# Design review: a minibinder against a Brucellaceae LprI-like domain

The target is a Brucellaceae protein containing a lysozyme inhibitor LprI-like N-terminal domain. Its site is a helical surface mixing charged, polar and hydrophobic side chains.

Target sequence: MHDNKRLGQDMKRLATAGFLILAIMQSSVAYADLKAADRRLNDLYSQVINSLPASNQMQLKESQRNWIKYRDSECRYQQVNYAIMVSEADCKEILTRQRADLLNQQLGWLKKMADEADTESSTECRQEIGAKAANVLVNQCKEISPATHPPCNASNSCDMIRDEIKRGCSMVGDKKPPYCQ

Starting binder, 73 residues: MAEKHVELADGITADLEGQDITVTVDGREFEAVVSPEGTASTPVSVERDDDILTIKVHDENGNPVAYAFISLD

Structure prediction before any mutation:
């Protein structure tokens, strides 16, 4: 009489081993996706914080810290209430990708602002916006500036002229010209 | 041997291999990914704010060039 107990054990071992292999593979894929999202986030965070003025880096650090707390709370909430729909690792991956996308957008803004600053520092206002538009700014500058020798010249950068207009506008009371908004 | 093991302040230790870091705090292990890749050098530092650890990898000038975050919560 053959031992049916040994055959049953072999079938259970095969089924158990197959299930464990699938479970391990699924966990490895989910872990790798979260790791990739974390890698991208940390890379973008490094680029953004290193592009910020040192005096403003604390704001990003605090924002990132608060975001981590949010991510952990949200994914804990989803794990408790929606576990059959989404894993905690998948929740963290999704939120981490969204945060990375936001930081990538901000990095783009920082690069654009840096490029504009370089252009304005090296470019005369008449070259930047054209002589006609530059002369409008120059005339506003001359009208509102309280300085004896104001920088109201189209050969200066447009930002220098606009900054003087802003300064003059801040010093007048009730009769602000229309360009003082 | 590309692994690095460092003792950090306050009984925190770290094991760094490439971009993977394992941080041990009071016998609890935490995993994170330090980015960018290829910056696994000494020194590594940790800053703790409440229950958030910020892991920094520094260049030879002392500037932080790579980051990871660990929640102890």
């Amino acid at each position: 009489m053959h031992d049916n107990k040994r055959l049953g054990q072999d079938m259970k071992r095969l089924a158990t081993a197959g299930f464990l292999i699938l479970a391990i593979m699924q966990s490895s894929v989910a872990y790798a996706d979260l790791k990739a999202a974390d890698r991208r986030l940390n890379d973008l965070y490094s680029q953004v914080i290193n592009s910020l003025p040192a005096s403003n880096q604390m704001q990003l650090k605090e924002s990132q810290r608060n975001w981590i707390k949010y991510r952990d709370s949200e994914c804990r909430y989803q794990q408790v209430n929606y576990a059959i729909m989404v894993s905690e690792a998948d929740c963290k991956e999704i939120l981490t990708r969204q945060r990375a996308d936001l930081l990538n957008q901000q990095l783009g803004w920082l690069k654009k602002m840096a490029d504009e600053a370089d252009t304005e520092s090296s470019t005369e206002c008449r070259q930047e916006i054209g002589a006609k538009a530059a002369n409008v700014l120059v005339n506003q500058c001359k009208e509102i500036s309280p300085a004896t020798h104001p920088p109201c010249n189209a050969s200066n950068s447009c930002d220098m002229i606009r900054d003087e207009i802003k300064r003059g506008c801040s010093m007048v009371g009730d009769k602000k010209p229309p360009y003082c908004q | 041997m590309a692994e690095k093991h460092v003792e950090l302040a306050d009984g925190i230790t770290a094991d760094l291999e490439g971009q993977d870091i394992t941080v041990t705090v009071d016998g609890r292990e935490f995993e994170a990914v330090v980015s960018p890749e290829g910056t696994a050098s000494t020194p590594v530092s940790v800053e703790r704010d409440d229950d958030i650890l910020t892991i920094k990898v520094h260049d030879e000038n002392g500037n932080p060039v790579a980051y990871a975050f660990i929640s102890l919560d």

All structures and outcomes here are inferred from a prediction model, not measured. Every replacement is made in the binder, and each round is compared with the incumbent, the best design so far.

## Round 1: E47D

Binder E47 forms a salt bridge with target K61. The E47D variant shows much poorer predicted binding and has no reliable pose. Aspartate keeps the charge but is one carbon shorter, so reach may matter.

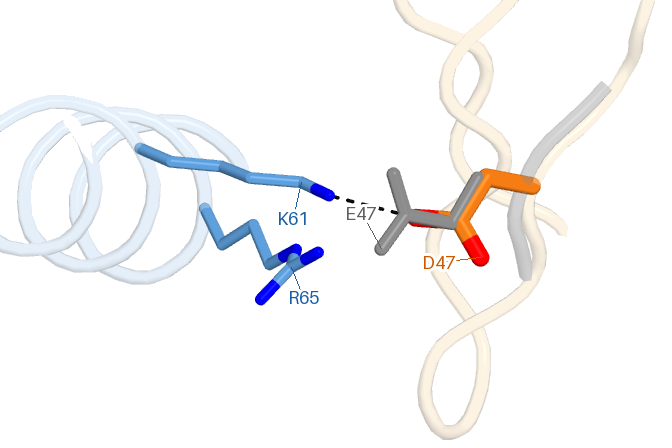
E47D near target K61 and R65, with the old side chain gray, the new one orange and target residues blue. The close-ups each come from a single predicted structure, whose polar contacts are dashed; the discussion ignores those that don't recur across predictions.

## Round 2: Y67L, A68L, F69P

Binder Y67 rests against target Y45, S46 and I49, A68 grazes target N42, and F69 contacts target Y45, Q64 and I68. Adding these replacements should make binding far weaker. The model cannot place the variant confidently. Losing both rings and putting proline in a strand are plausible, inseparable causes.

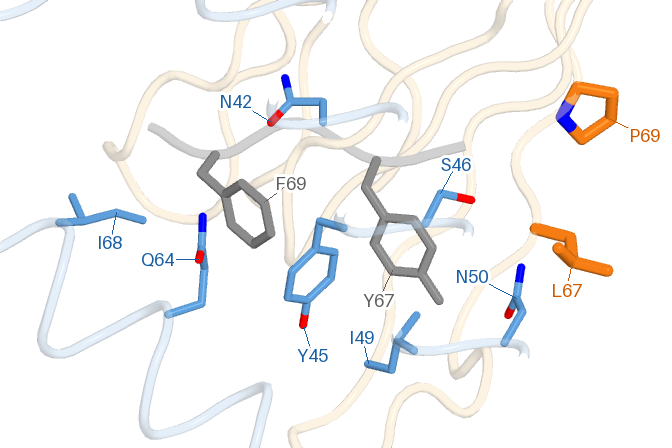
Y67L and F69P overlaid on the incumbent's pose, near target Y45, I49 and I68.

## Round 3: P36D, E47N, A68M

Binder P36 brushes target D43 and S46, E47 pairs with target K61, and A68 grazes target N42. This mutant looks like a large step backward in the prediction. Its placement is uncertain. Asparagine cannot keep the salt bridge, though the other replacements may contribute.

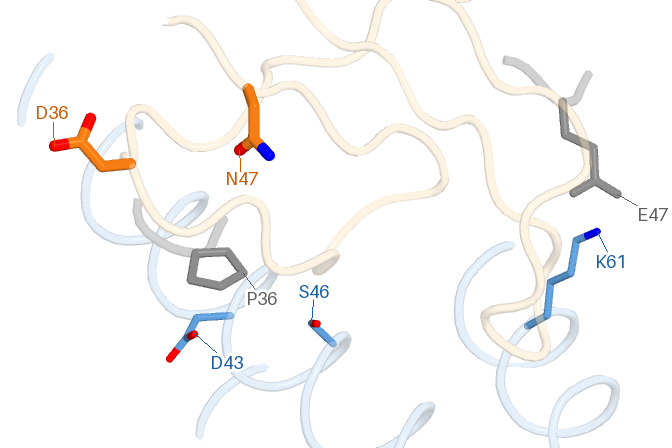
E47N and P36D overlaid on the incumbent's pose, near target D43, S46 and K61.

## Round 4: D49P

Binder D49 lies against target R65. The D49P variant shows much poorer modelled binding, with no dependable pose. Proline removes both an acid beside arginine and a strand's backbone NH, and either could matter.

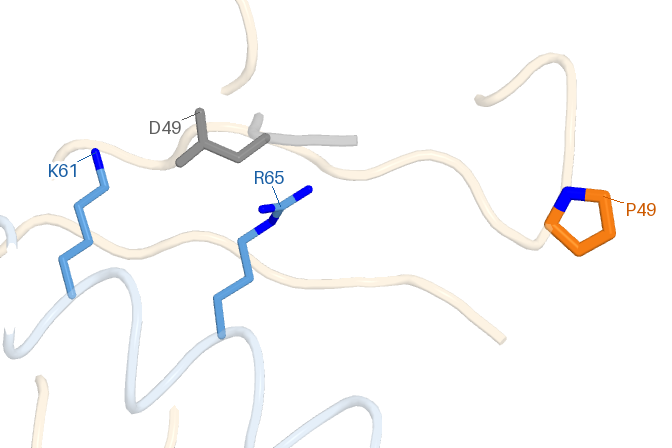
D49P overlaid on the incumbent's pose, near target K61 and R65.

## Round 5: D20S, I52E, F69I

Binder D20 pairs with target K35, I52 nestles against target R65, I68 and K69, and F69 meets target Y45, Q64 and I68. These replacements should make binding far weaker. No convincing complex emerges, perhaps because a salt bridge and hydrophobic packing are disturbed together.

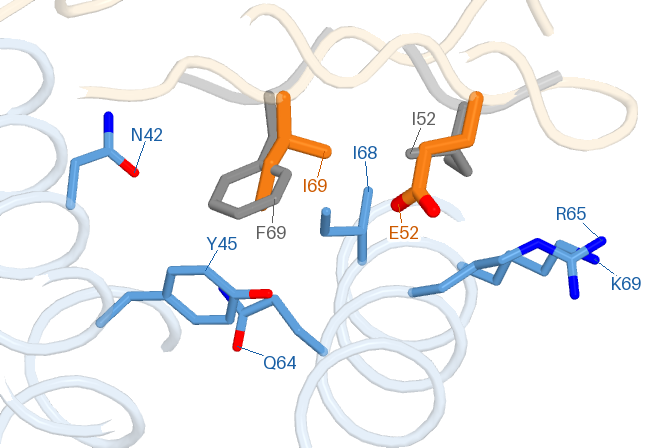
F69I and I52E overlaid on the incumbent's pose, near target Y45, R65 and I68.

## Round 6: Q19E

Binder Q19, in a loop, only skims target R39. The Q19E mutant looks like an improvement in the model and becomes the incumbent. E19 lies against that arginine in a salt bridge, and binder P64 gains a backbone hydrogen bond to target N50. The charge pair plausibly helps in this background, without proving that an acid is required.

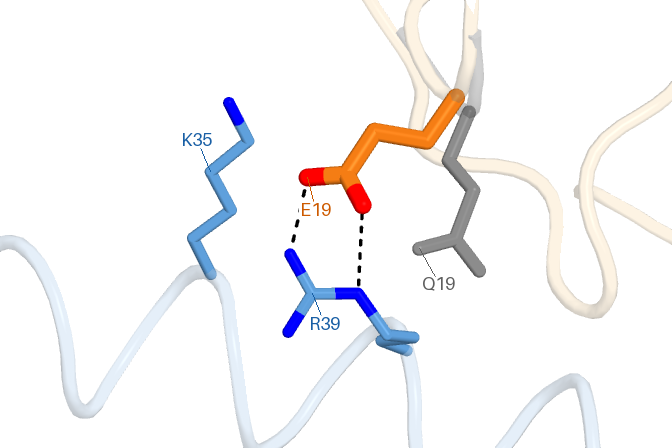
Q19E near target K35 and R39.

## Round 7: D49R, F69Q, S71Q

Binder D49 now forms a salt bridge with target R65, F69 contacts target Y45, Q64 and I68, and S71 hydrogen-bonds to target D72. The variant shows much poorer predicted binding and no settled pose. Charge reversal beside arginine and loss of the ring are both suspects.

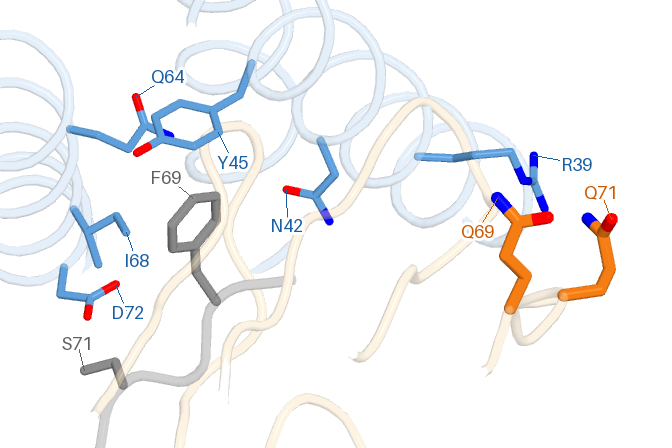
F69Q and S71Q overlaid on the incumbent's pose, near target Y45, I68 and D72.

## Round 8: V23I, P64T, Y67F

Binder V23 has no stable target contact, P64 bonds to target N50 through the backbone, and Y67 covers target Y45, S46 and I49. Adding these replacements should make binding far weaker. The changes look mild, and without a trustworthy pose the cause stays unclear.

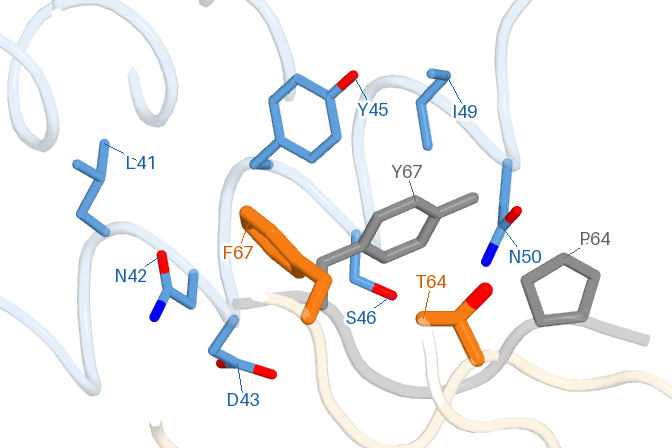
Y67F and P64T overlaid on the incumbent's pose, near target Y45, I49 and N50.

## Round 9: V33S, S35D, G38L

Binder V33 touches target K35 and R39, with a backbone hydrogen bond to target N42. Binder S35 contacts target R39 and D43, while G38 makes no lasting contact. The mutant looks like a predicted improvement and becomes the incumbent.

Binder S33 keeps the contacts with target R39 and N42. Binder D35 adds a salt bridge to target R39 despite lying against the like-charged target D43, and L38 stays clear. Backbone hydrogen bonds to target N50 and S46 shift from binder P64 and V65 to V65 and Y67, respectively. No single replacement can take the credit.

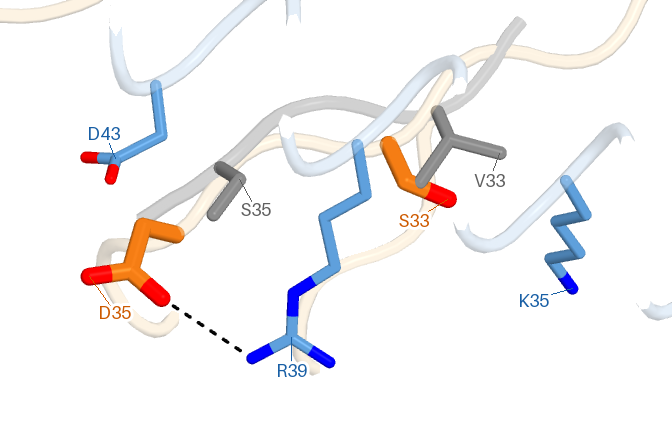
V33S and S35D near target K35, R39 and D43.

## Round 10: P43K

Binder P43 sits in a loop without persistent target contact. The P43K variant shows essentially unchanged predicted binding and is not kept. The lysine also finds no partner, which probably explains the indifference. Among backbone hydrogen bonds, binder S33 gains one to target D38 and binder V65 loses its bond to target N50.

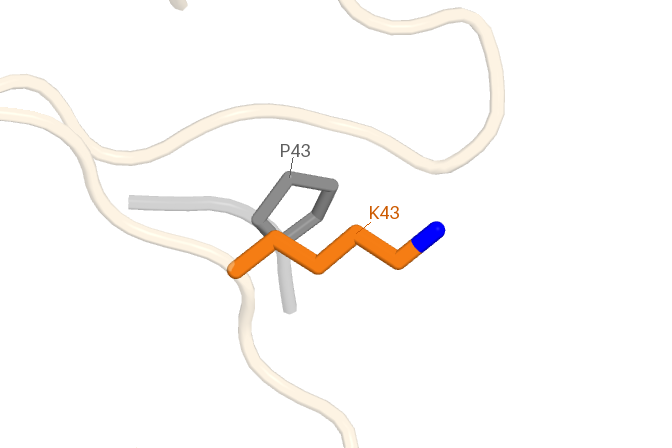
P43K, with no target residue close enough to draw.

## Round 11: P64L

Binder P64 now only brushes target N50. Adding P64L should make binding weaker. Leucine makes equally little contact, and the backbone bonds shift as in the neutral round 10, so contacts do not explain the loss.

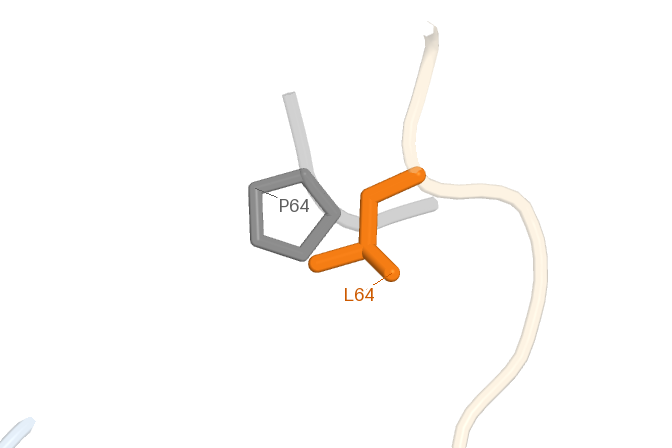
P64L, with no target residue within drawing range.

## Round 12: Y67N

Binder Y67 covers target Y45, S46 and I49 and has a backbone hydrogen bond to target S46. The Y67N mutant looks like a step backward in the model. Asparagine keeps that bond and its contact with target Y45, and adds a hydrogen bond to target S46, but loses packing against target S46 and I49. The extra bond apparently cannot replace the ring's broad surface.

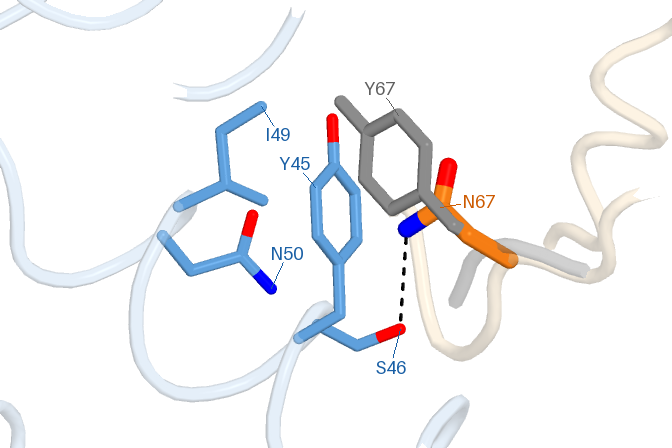
Y67N near target Y45, S46 and I49.

## Round 13: D20Y, A68R, F69E

Binder D20 pairs with target K35, A68 grazes target N42, and F69 sits against target Y45, Q64 and I68. The variant shows much poorer computed binding and cannot be positioned reliably. Removing a salt bridge while putting charges at a hydrophobic patch may be responsible.

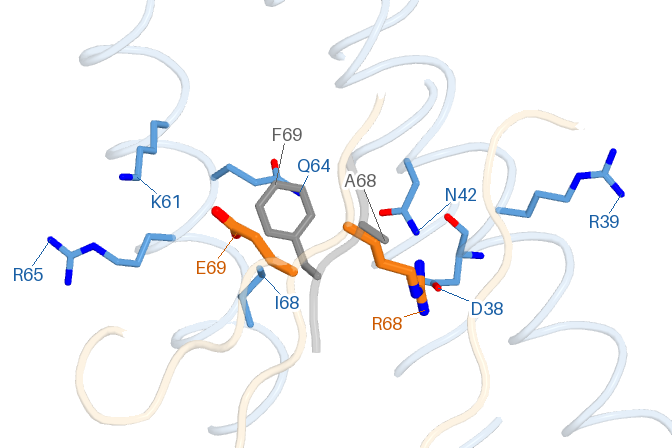
F69E and A68R overlaid on the incumbent's pose, near target N42, Q64 and I68.

## Round 14: E19R, S33T, D35L

Binder E19 and D35 both form salt bridges with target R39, and D35 also touches target D43. Binder S33 contacts target R39 and N42. These replacements should make binding about the same, so the incumbent stays.

Binder R19 lies against target R39, and L35 against target D43. Binder T33 adds contact with target K35 and a hydrogen bond to target R39. Binder D20 picks up a salt bridge to that arginine, perhaps offsetting the two removed, while binder D50 loses its bridge to target K69.

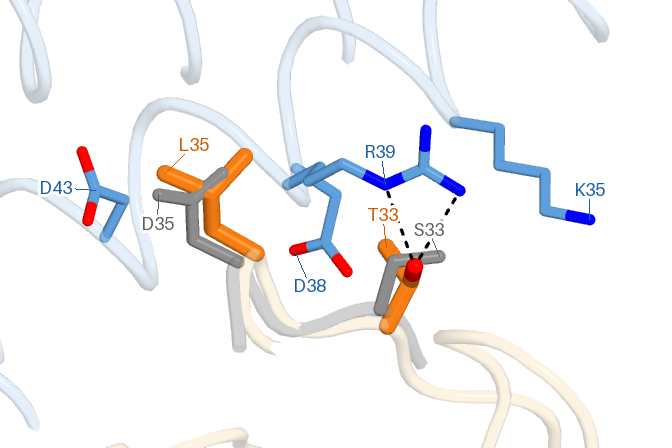
S33T and D35L near target K35, R39 and D43.

## Round 15: D50E

Binder D50 forms a salt bridge with target K69. The D50E mutant looks like a wash in the prediction and is not kept. Glutamate preserves the bridge, suggesting that this loop accommodates either length.

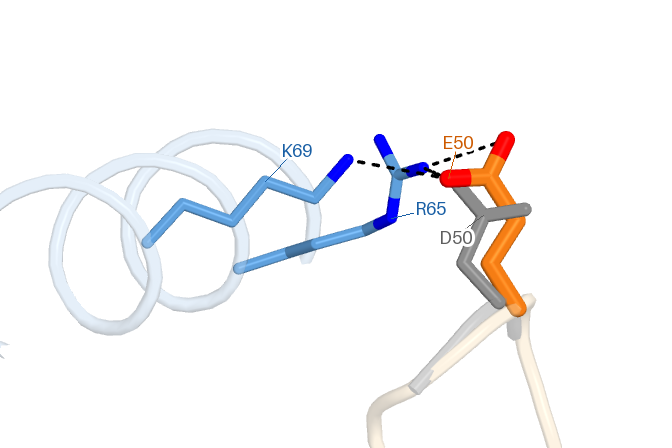
D50E near target R65 and K69.

## Round 16: F69L

Binder F69 packs against target Y45, Q64 and I68. The F69L variant shows much poorer predicted binding. Leucine touches the same residues, so the contacts alone do not explain it. The larger, flat ring probably fills this patch better.

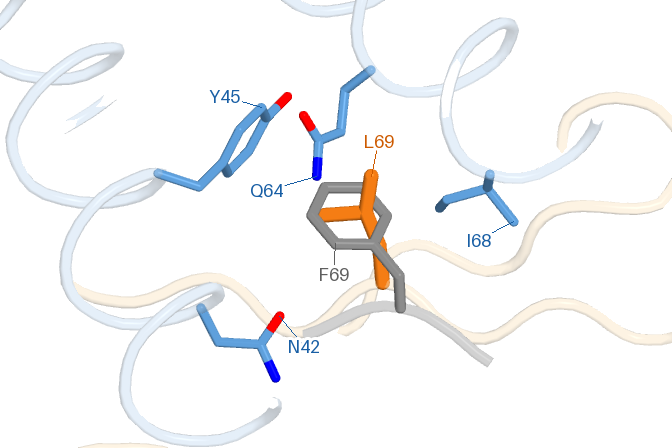
F69L near target Y45, Q64 and I68.

## Round 17: D35Y

Binder D35 pairs with target R39 but sits beside the acidic target D43. Adding D35Y should make binding little different, and the incumbent stays. Tyrosine lies against both residues. Losing an attraction and a repulsion together may roughly cancel.

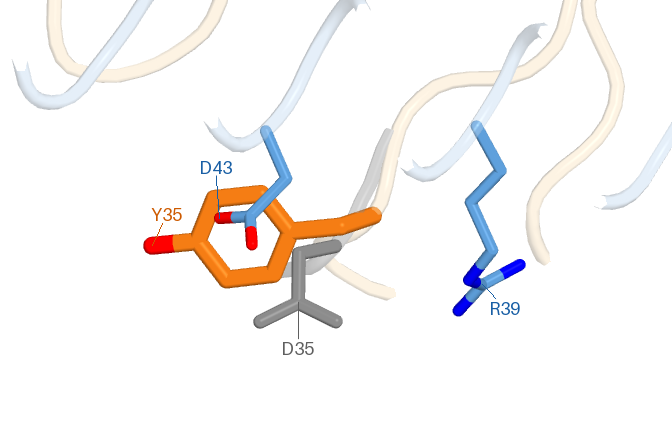
D35Y near target R39 and D43.

## Round 18: E19R, D35T, P64S

Binder E19 and D35 pair with target R39, D35 also abuts target D43, and P64 skims target N50. The mutant looks like a large predicted improvement and becomes the incumbent.

Binder R19 lies against target R39 despite their like charges, T35 contacts target D43, and S64 makes a backbone hydrogen bond to target N50. Binder D20 gains a salt bridge to target R39, and binder S33 gains hydrogen bonds to target D38 and R39. Binder V65 and Y67 lose their backbone bonds to target N50 and S46. Round 14 included E19R without a gain, so the accompanying replacements probably matter, but neither is isolated.

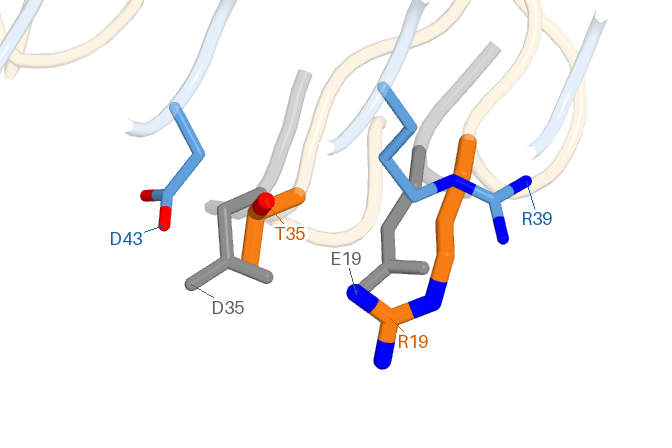
D35T and E19R near target R39 and D43.

## What this target wants

The best design comes from round 18. It carries Q19R, V33S, S35T, G38L and P64S, has a confidently modelled interface, and is predicted to bind far better than the start.

Final binder: MAEKHVELADGITADLEGRDITVTVDGREFEASVTPELTASTPVSVERDDDILTIKVHDENGNSVAYAFISLD

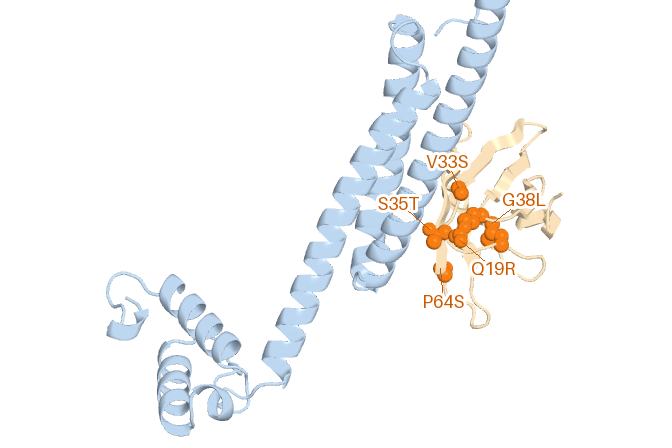
The final complex, with the target pale blue, the binder pale orange and side chains that differ from the start as orange spheres.

The predictions favor aromatic binder residues at 67 and 69, covering target Y45, I49 and I68. Binder I52 adjoins this patch, though it is never tested alone.

They also favor acids facing the target's basic residues: full-length glutamate at binder 47 for target K61, aspartate at 49 for target R65, and either acid at 50 for target K69. Binder D20 serves target K35 and R39, although its contribution is not isolated. The best design has small hydroxyl-bearing residues at binder 33, 35 and 64, while 19, 35 and 43 tolerate varied chemistry.

The predictions argue against removing either ring, shortening binder E47, placing proline in the contacting strands, or putting leucine at binder 64.